# Substitutions in a nanobody against a DUF2750 protein

The target is a DUF2750 domain-containing protein from Capnocytophaga.

Target sequence: MHDFIQKIIENKLLFTLKKNEEQAVCSSNDFIIEQTGEALAVFPFWSDKSLAESCKKEEWKSYQVSEIPLSEFIEFWCLGMYEDSIVAGINFDENLYGQEENPMELLKKIINEIEKSNTKITFKNFKSIKHLKNYLETEE

Starting nanobody, numbered sequentially along the chain: QLQLVESGGGLVQAGGSMRLSCAASGTIDLYTIGWHRQAPGKQRELVAKISYVATYYDDSVKGRFTISRDNTKNTVYLQMNSLKVEDTAVYYCAATLVGKRNKEYWGQGTQVTVSS

Backbone model:
């Protein structure tokens, strides 16, 4: 987890798998939908392009590695995944083994590391990392 | 306060197509937008919704309806194909602010009538 966060902040981007506009998805091992008892959907993310490439097999064989700017991941992906109850898969190996994380908890960890490192990030809908942090801390 | 205005409803023959539009008064970037419908004497039901990362469709409309969004125009569309008489309803656009489940905005609705 920490290594993933360090790399994506350093590079200001991360990777996923897509087939045209179709996002790669698998079933969670750790999270279920309360209403149905079914596993939550997982979207996979990688800090390294080569790790993502190693997962292009079986059902993801025809998928391509897609770049995500860190600012879009923070502002749109994590928030959208939280809203849609989609879990983040983190640095899955070629056997699809890896950590799963709640997107809101992942987002909070990323924000904390950005603040510690004084990394500059520009957002579309937030004035600053502090504005985004305050948005997340306000009760819904 | 976000305001939503639906348009594109009307009368269509069964098997036909229709596109609904939901125009927002401001940016929709941080919203999940949904289409709901209410037939006479029925409860309002979710038909489709779209967030930044995913779409959802009710089973009754899968393969026939497509939801899309154009954030540059602050507009969400519902393309309805292979329409059935059972699709007759008032269609409402709703917006929920991501991460703020109690911040919900509704349009006034647009009538869709499918004739045999």
């Amino acid at each position: 987890m920490h290594d993933f966060i360090q790399k994506i902040i350093e590079n200001k981007l991360l990777f996923t798998l897509k087939k045209n506009e179709e996002q790669a998805v698998c079933s969670s091992n750790d999270f279920i939908i309360e209403q149905t008892g079914e596993a939550l959907a997982v979207f996979p993310f990688w800090s390294d392009k080569s790790l993502a490439e190693s997962c292009k097999k079986e059902e993801w064989k025809s998928y391509q590695v897609s770049e995500i700017p860190l600012s879009e991941f923070i502002e749109f992906w994590c928030l959208g995944m939280y809203e849609d109850s989609i879990v983040a898969g983190i640095n899955f190996d070629e056997n699809l083994y890896g950590q799963e994380e709640n997107p809101m908890e992942l987002l909070k960890k990323i924000i904390n590391e950005i603040e510690k490192s004084n990394t500059k990030i520009t957002f579309k809908n937030f004035k600053s990392i502090k504005h985004l942090k305050n948005y997340l801390e306000t009760e819904e | 306060q976000l305001q939503l205005v639906e348009s594109g409803g009307g009368l269509v023959q069964a098997g036909g197509s229709m596109r609904l539009s939901c125009a927002a008064s401001g940016t929709i970037d941080l919203y999940t937008i949904g289409w709901h419908r209410q037939a006479p004497g029925k409860q309002r039901e979710l038909v489709a919704k779209i967030s930044y990362v995913a779409t959802y469709y009710d089973d009754s409309v899968k393969g026939r309806f497509t939801i899309s969004r154009d954030n540059t125009k602050n507009t969400v569309y519902l393309q309805m194909n292979s329409l059935k008489v059972e699709d007759t309803a008032v269609y409402y656009c709703a917006a929920t602010l991501v991460g703020k489940r109690n911040k919900e905005y509704w349009g006034q609705g647009t009538q869709v009538t499918v004739s045999s």

All structures and binding outcomes here come from computation, and none has been measured.

## Round 1: Val98→Leu

Q: The starting nanobody is the first template, the design to beat. What does Val98→Leu in its CDR3 do?

A: Predicted affinity is about the same, so Val98 stays. Both residues rest against target Leu79 and make a backbone hydrogen bond to Tyr135. Leucine gives up packing on target Glu83, while contacts elsewhere come and go, apparently with no net benefit.

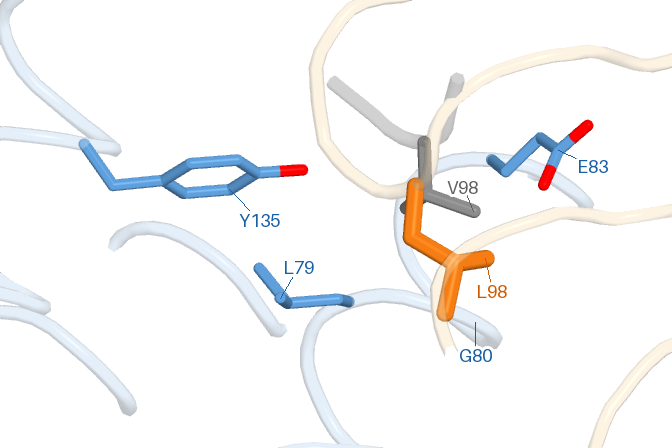
Val98→Leu, with the old side chain gray, the new one orange, and target Leu79, Gly80, Glu83 and Tyr135 blue. Only one of the repeated predictions is pictured each time, with dashes for its possible hydrogen bonds; the text follows the consensus of the predictions, so the two can differ.

## Round 2: Asp29→Asn + Tyr52→Arg

Q: What happens with Asp29→Asn + Tyr52→Arg, in CDR1 and CDR2 respectively?

A: Predicted affinity is far lower, and the pair is dropped. In the template, Asp29 forms a salt bridge with target Lys124, and Tyr52 lies against target Phe76 and Trp77. The variant cannot be placed reliably. Removing the negative charge, bringing a positive one to an aromatic patch, or both could be responsible.

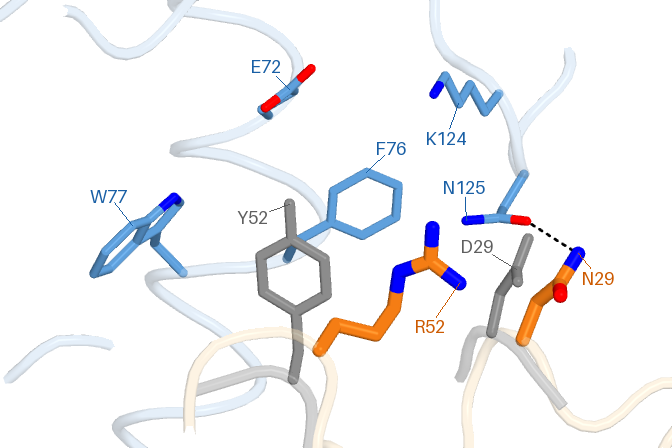
Asp29→Asn + Tyr52→Arg, with target Phe76, Trp77, Lys124 and Asn125.

## Round 3: Leu30→Pro + Tyr52→Ser

Q: How does Leu30→Pro + Tyr52→Ser fare in the same two loops?

A: It comes out far behind in the prediction and is discarded. Template Leu30 contacts target Asn125 and Phe126, while Tyr52 covers the aromatic patch. With no dependable pose for the variant, we can only infer that serine is too small to replace a ring, or that proline distorts CDR1.

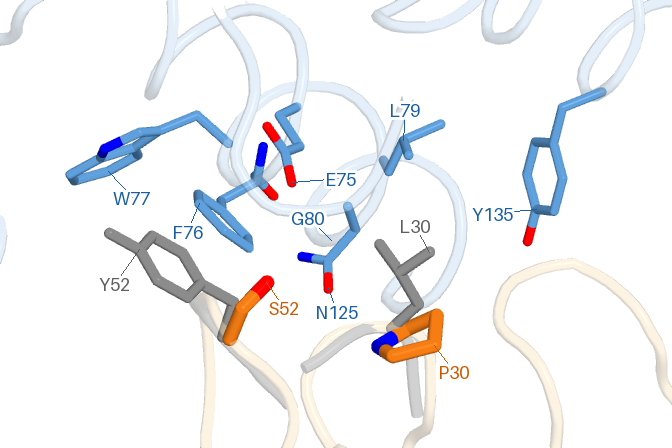
Leu30→Pro + Tyr52→Ser laid onto the template's pose, with target Phe76, Trp77 and Asn125.

## Round 4: Thr27→Ser

Q: Does removing a methyl group from CDR1 with Thr27→Ser matter?

A: Predicted affinity is essentially unchanged, and the template keeps Thr27. Threonine only grazes target Asn125, whereas serine hydrogen-bonds to it. A bond at the interface's edge may gain little, since water can satisfy the same groups.

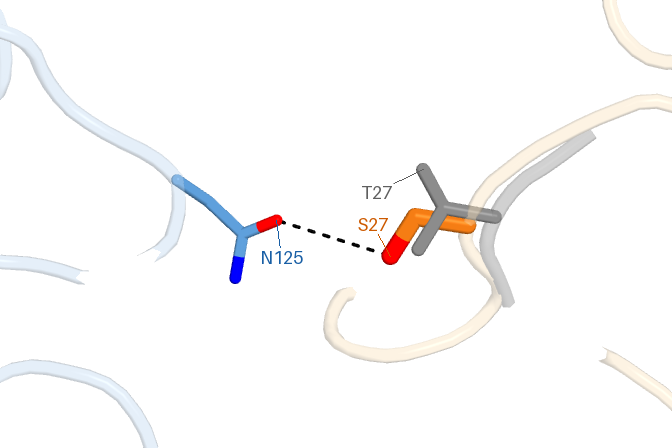
Thr27→Ser beside target Asn125.

## Round 5: Lys100→Phe

Q: What if Lys100→Phe trades a CDR3 charge for a ring?

A: This is predicted to weaken binding, so lysine stays. Lys100 lies along target Tyr135 and hydrogen-bonds to the backbone of Tyr135 and Thr138. A phenyl ring cannot donate those bonds, a plausible cause, although the variant's pose is uncertain.

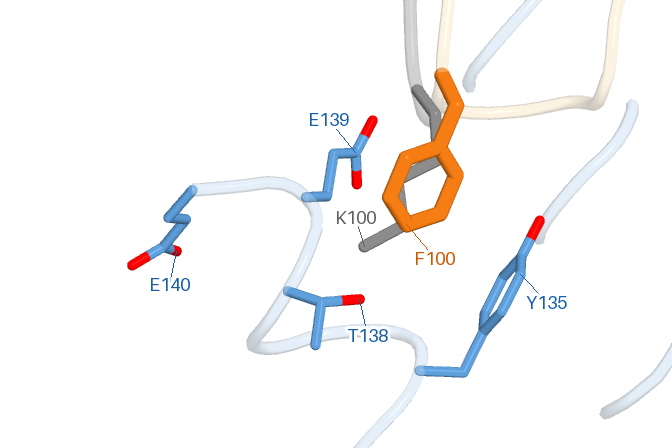
Lys100→Phe, with target Tyr135, Thr138, Glu139 and Glu140.

## Round 6: Gly99→Leu

Q: What does adding a side chain to CDR3 with Gly99→Leu do?

A: Predicted affinity increases, and this becomes the template. Glycine hardly reaches target Tyr82 and Glu83. Leucine nestles against target Tyr82 and Tyr135, both in helices, and makes a backbone hydrogen bond to Glu83. Burying nonpolar surface against those rings probably explains the gain. Elsewhere, binder Leu30 now contacts target Phe76, and binder Tyr52 hydrogen-bonds to target Glu72.

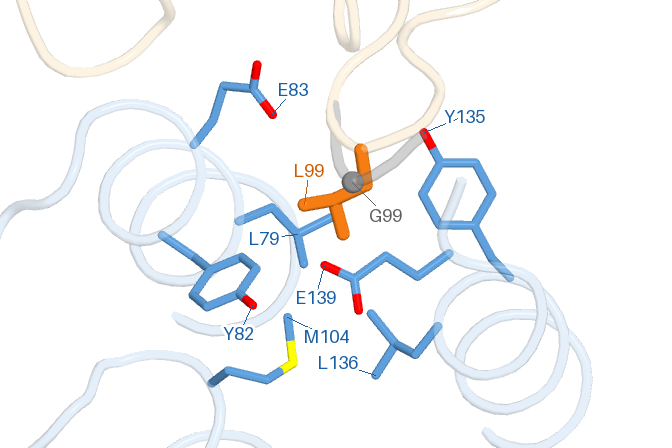
Gly99→Leu, with target Tyr82, Glu83, Met104, Tyr135 and Leu136.

## Round 7: Ala54→Ser + Lys100→Arg

Q: How does Ala54→Ser + Lys100→Arg, in CDR2 and CDR3, compare?

A: The pair comes out ahead in the prediction and is carried forward. Alanine only brushes target Asp84 and Ile86, whereas serine's hydroxyl bonds to Asp84. Arginine retains lysine's bonds to the target backbone and its packing on Tyr135 and Glu140. A further bond to target Thr138 is absent in this model, as is the one from binder Tyr52 to target Glu72. The serine bond is an appealing explanation, but neither substitution is tested alone.

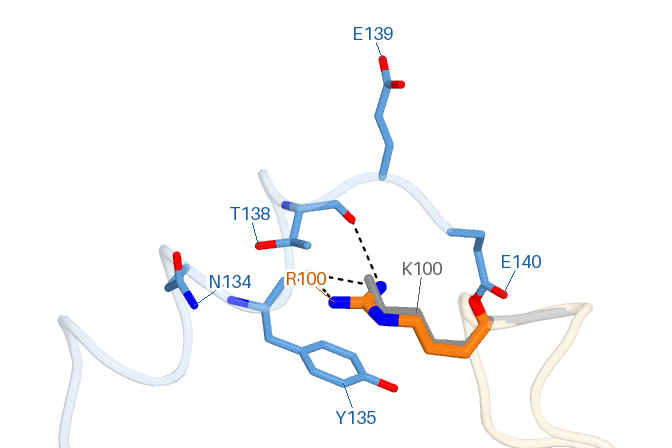
Lys100→Arg, with target Tyr135, Thr138 and Glu140.

## Round 8: Tyr52→Phe + Tyr56→Arg + Val98→Pro

Q: What comes of Tyr52→Phe + Tyr56→Arg + Val98→Pro, spanning CDR2 and CDR3?

A: The variant is expected to be a stronger binder, and all three enter the template. Phe52 still covers target Phe76 and Trp77, and Pro98 preserves valine's contacts with target Leu79, Glu83 and Tyr135. Neither residue at binder position 56 engages the target consistently.

The new packing lies elsewhere: binder Leu30 reaches target Glu75, and binder Leu99 reaches target Leu136. Proline might stiffen CDR3 in a useful shape, but the credit cannot be divided among the three.

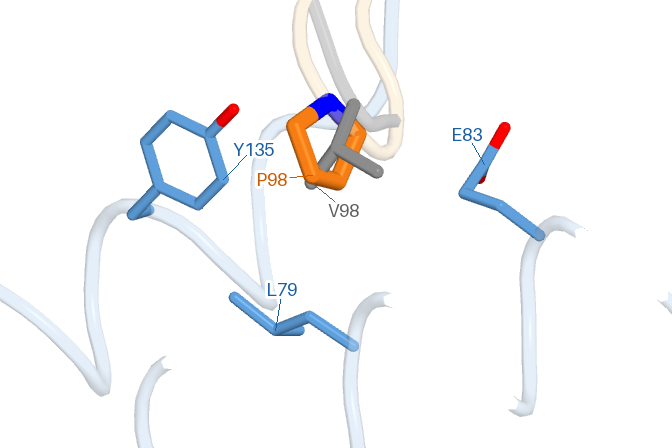
Val98→Pro, with target Leu79, Glu83 and Tyr135.

## Round 9: Arg56→Leu + Leu99→Tyr

Q: Where does Arg56→Leu + Leu99→Tyr leave the design?

A: Predicted affinity decreases, so the template stands. Binder position 56 still has no lasting contact. Template Leu99 sits among target Tyr82, Met104, Tyr135, Leu136 and Glu139. Tyrosine loses the Tyr135 contact and, though it touches target Glu140, loses the backbone bond to it. Salt bridges from binder Arg101 to target Glu83 and binder Lys103 to target Glu140 also disappear. The larger ring may displace CDR3, though losing Arg56 could contribute.

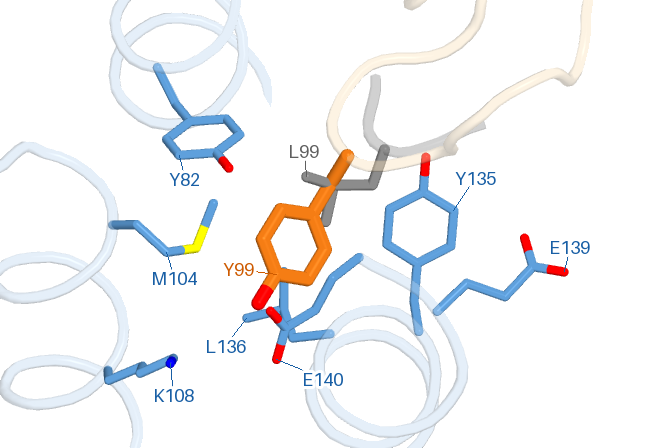
Leu99→Tyr, with target Tyr82, Met104, Tyr135, Leu136 and Glu140.

## Round 10: Asn102→Phe

Q: Further along CDR3, what is the effect of Asn102→Phe?

A: It comes out behind in the prediction and is not kept. Both residues lean on target Glu140, but with phenylalanine, the neighboring binder Lys103 loses its salt bridge to that glutamate. A bulky nonpolar ring probably suits this charged spot poorly.

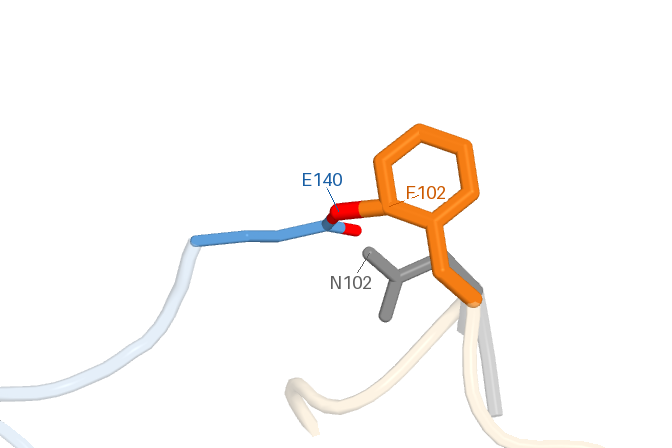
Asn102→Phe beside target Glu140.

## Round 11: Ser54→Pro

Q: How does the design respond to Ser54→Pro in CDR2?

A: Predicted affinity decreases sharply, and serine stays. Proline lacks the hydroxyl that bonds to target Asp84 and merely skims target Glu21 and Phe43. Binder Ser51 also loses its bond to Asp84, and binder Asp29 its bond to target Asn125, suggesting a wider disturbance. A new salt bridge from binder Lys49 to Asp84 evidently does not compensate.

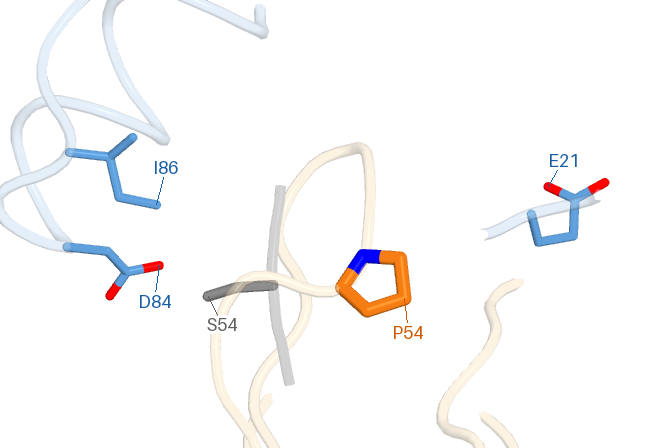
Ser54→Pro, with target Glu21, Asp84 and Ile86.

## Round 12: Thr27→Trp + Pro98→Arg + Lys103→Tyr

Q: What about Thr27→Trp + Pro98→Arg + Lys103→Tyr, across CDR1 and CDR3?

A: This is expected to be a much weaker binder and is set aside. No trustworthy pose emerges, so any explanation is tentative. Tryptophan adds bulk where threonine scarcely meets target Lys124 and Asn125, arginine replaces compact packing on target Leu79, and tyrosine cannot keep the salt bridge to target Glu140.

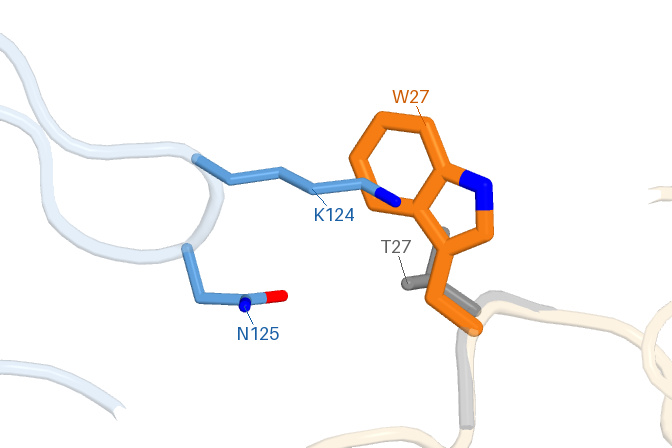
Thr27→Trp laid onto the template's pose, with target Lys124 and Asn125.

## Round 13: Leu99→Phe

Q: Leu99→Phe exchanges one hydrophobic CDR3 side chain for another. What follows?

A: Predicted affinity is much lower, so leucine remains. Phenylalanine still contacts target Tyr82, Met104, Tyr135 and Leu136, but loses the packing on Glu139 and the backbone bond to Glu83. Shape seems to matter here: a rigid, flat ring may fit less well than branched leucine, consistent with round 9.

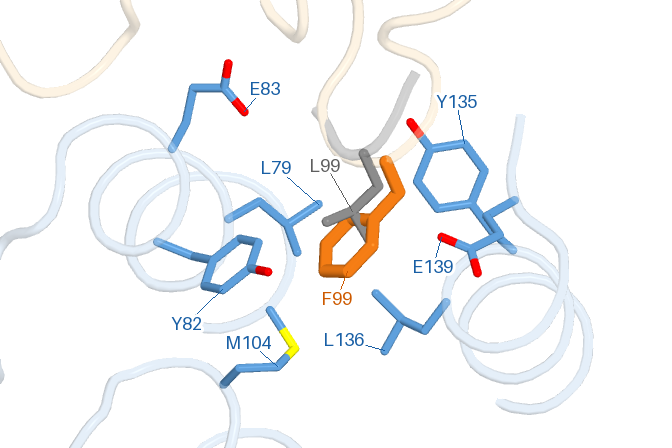
Leu99→Phe, with target Tyr82, Glu83, Tyr135, Leu136 and Glu139.

## Round 14: Arg56→His

Q: Does Arg56→His in CDR2 make a difference?

A: The two designs come out about level in the prediction, and Arg56 is retained. Neither side chain holds a stable contact with the target, which probably explains the tolerance.

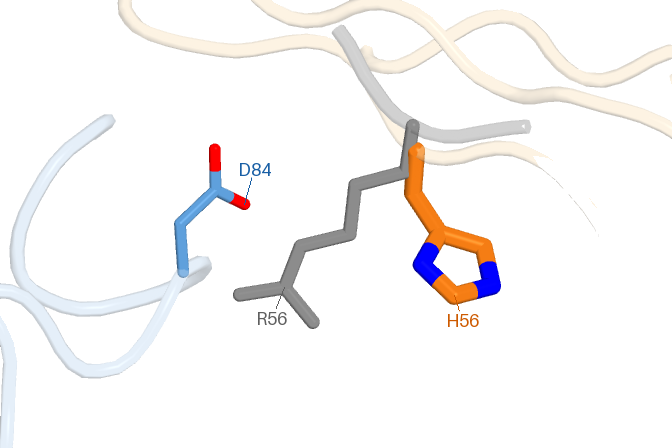
Arg56→His, with target Asp84.

## Round 15: Ser54→Gly + Pro98→Ile

Q: What results from Ser54→Gly + Pro98→Ile in CDR2 and CDR3?

A: The pair is predicted to weaken binding greatly and is dropped. Glycine forfeits the hydrogen bond to target Asp84. Isoleucine keeps proline's contacts, yet binder Leu30 parts from target Glu75 and binder Leu99 from target Leu136. The missing bond, more flexible loops, or both may be to blame.

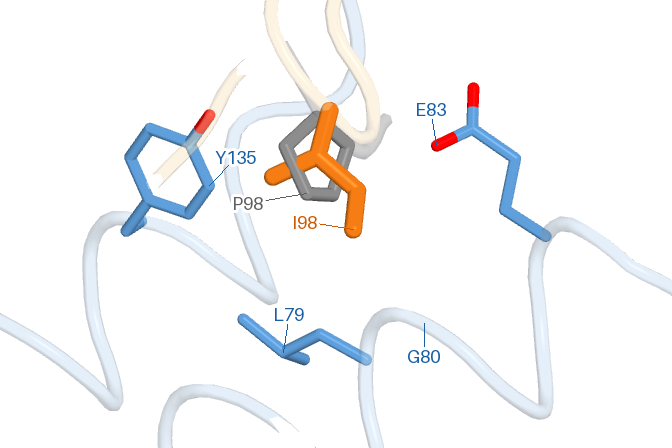
Pro98→Ile, with target Leu79, Gly80, Glu83 and Tyr135.

## Round 16: Asp29→Arg + Phe52→Leu

Q: How does Asp29→Arg + Phe52→Leu play out in CDR1 and CDR2?

A: It falls far behind in the prediction, leaving the template unchanged. Arginine replaces the salt bridge to target Lys124 with a close approach of like charges. Leucine touches target Phe76 and Gly80 but no longer Trp77. Binder Leu30 and Arg101 lose contacts too. Repulsion and reduced aromatic packing are both plausible causes.

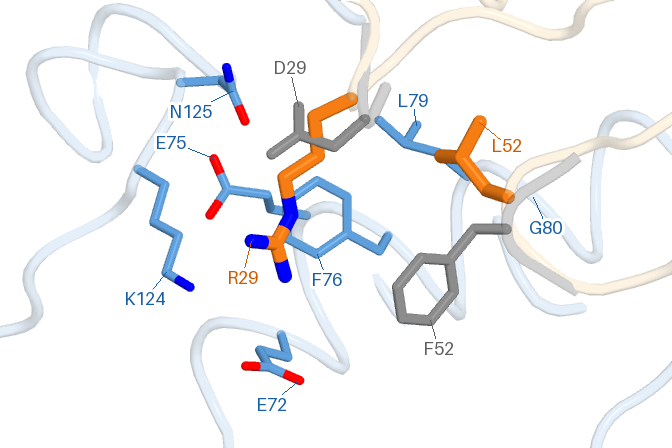
Asp29→Arg + Phe52→Leu, with target Phe76, Gly80, Lys124 and Asn125.

## Round 17: Phe52→Met + Pro98→Asn + Leu99→Tyr

Q: What does Phe52→Met + Pro98→Asn + Leu99→Tyr do to the design?

A: Predicted affinity is far lower, and none is adopted. Methionine retains target Phe76 but loses Trp77. Asparagine keeps the backbone bond to target Tyr135 without packing on Leu79 or Glu83. Tyrosine gains a bond to the backbone of target Leu136 but lets go of Glu139 and Glu140, and binder Lys103 loses its salt bridge. These losses probably outweigh some new packing elsewhere, though their shares are unknown.

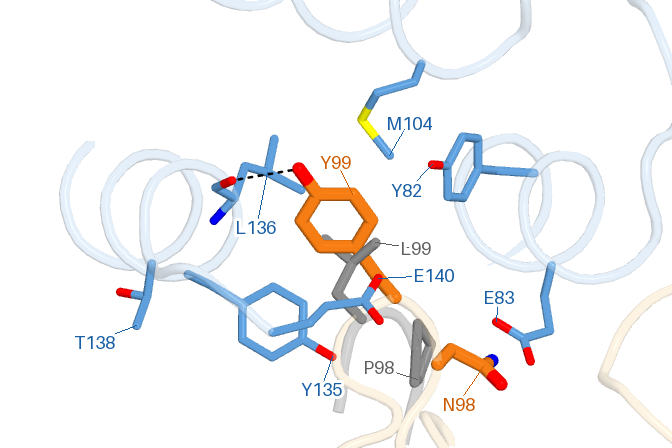
Pro98→Asn + Leu99→Tyr, with target Tyr82, Glu83, Tyr135, Leu136 and Glu140.

## The final design

The best design is the template from round 8, carrying Tyr52→Phe + Ala54→Ser + Tyr56→Arg + Val98→Pro + Gly99→Leu + Lys100→Arg. Its predicted affinity is far higher than the starting nanobody's, and its interface is modelled with confidence.

Final sequence: QLQLVESGGGLVQAGGSMRLSCAASGTIDLYTIGWHRQAPGKQRELVAKISFVSTRYDDSVKGRFTISRDNTKNTVYLQMNSLKVEDTAVYYCAATLPLRRNKEYWGQGTQVTVSS

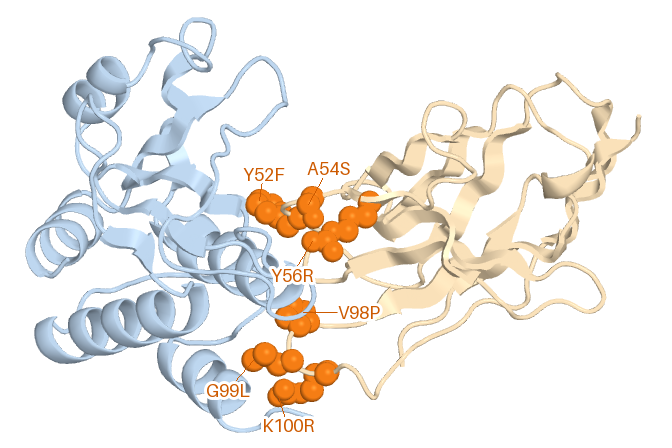
The whole final complex, with the target pale blue, the binder pale orange, and side chains that differ from the start as orange spheres.

## What this target wants from a binder

In CDR3, the predictions most clearly favor leucine at position 99, set among target Tyr82, Met104, Tyr135 and Leu136. Around it, they favor a compact nonpolar residue at 98, here proline, and a long hydrogen-bond donor at 100 to reach the target backbone. Binder Arg101 and Lys103 supply positive partners for target Glu83 and Glu140.

In CDR2, the favored designs place an aromatic ring at 52 against target Phe76 and Trp77, Val53 against target Trp77 and Met81, and serines at 51 and 54 beside target Asp84. In CDR1, they pair Asp29 with target Lys124 and pack Leu30 against target Phe76 and Phe126. The evidence for positions 29, 30 and 52 comes from combined substitutions, while 51, 53 and 101 are never varied.

Binder position 27 tolerates serine, and 56 tolerates histidine. The predictions argue against aromatic rings at binder positions 99, 100 and 102, proline at 54, and combinations that remove the negative charge at 29 or the ring at 52.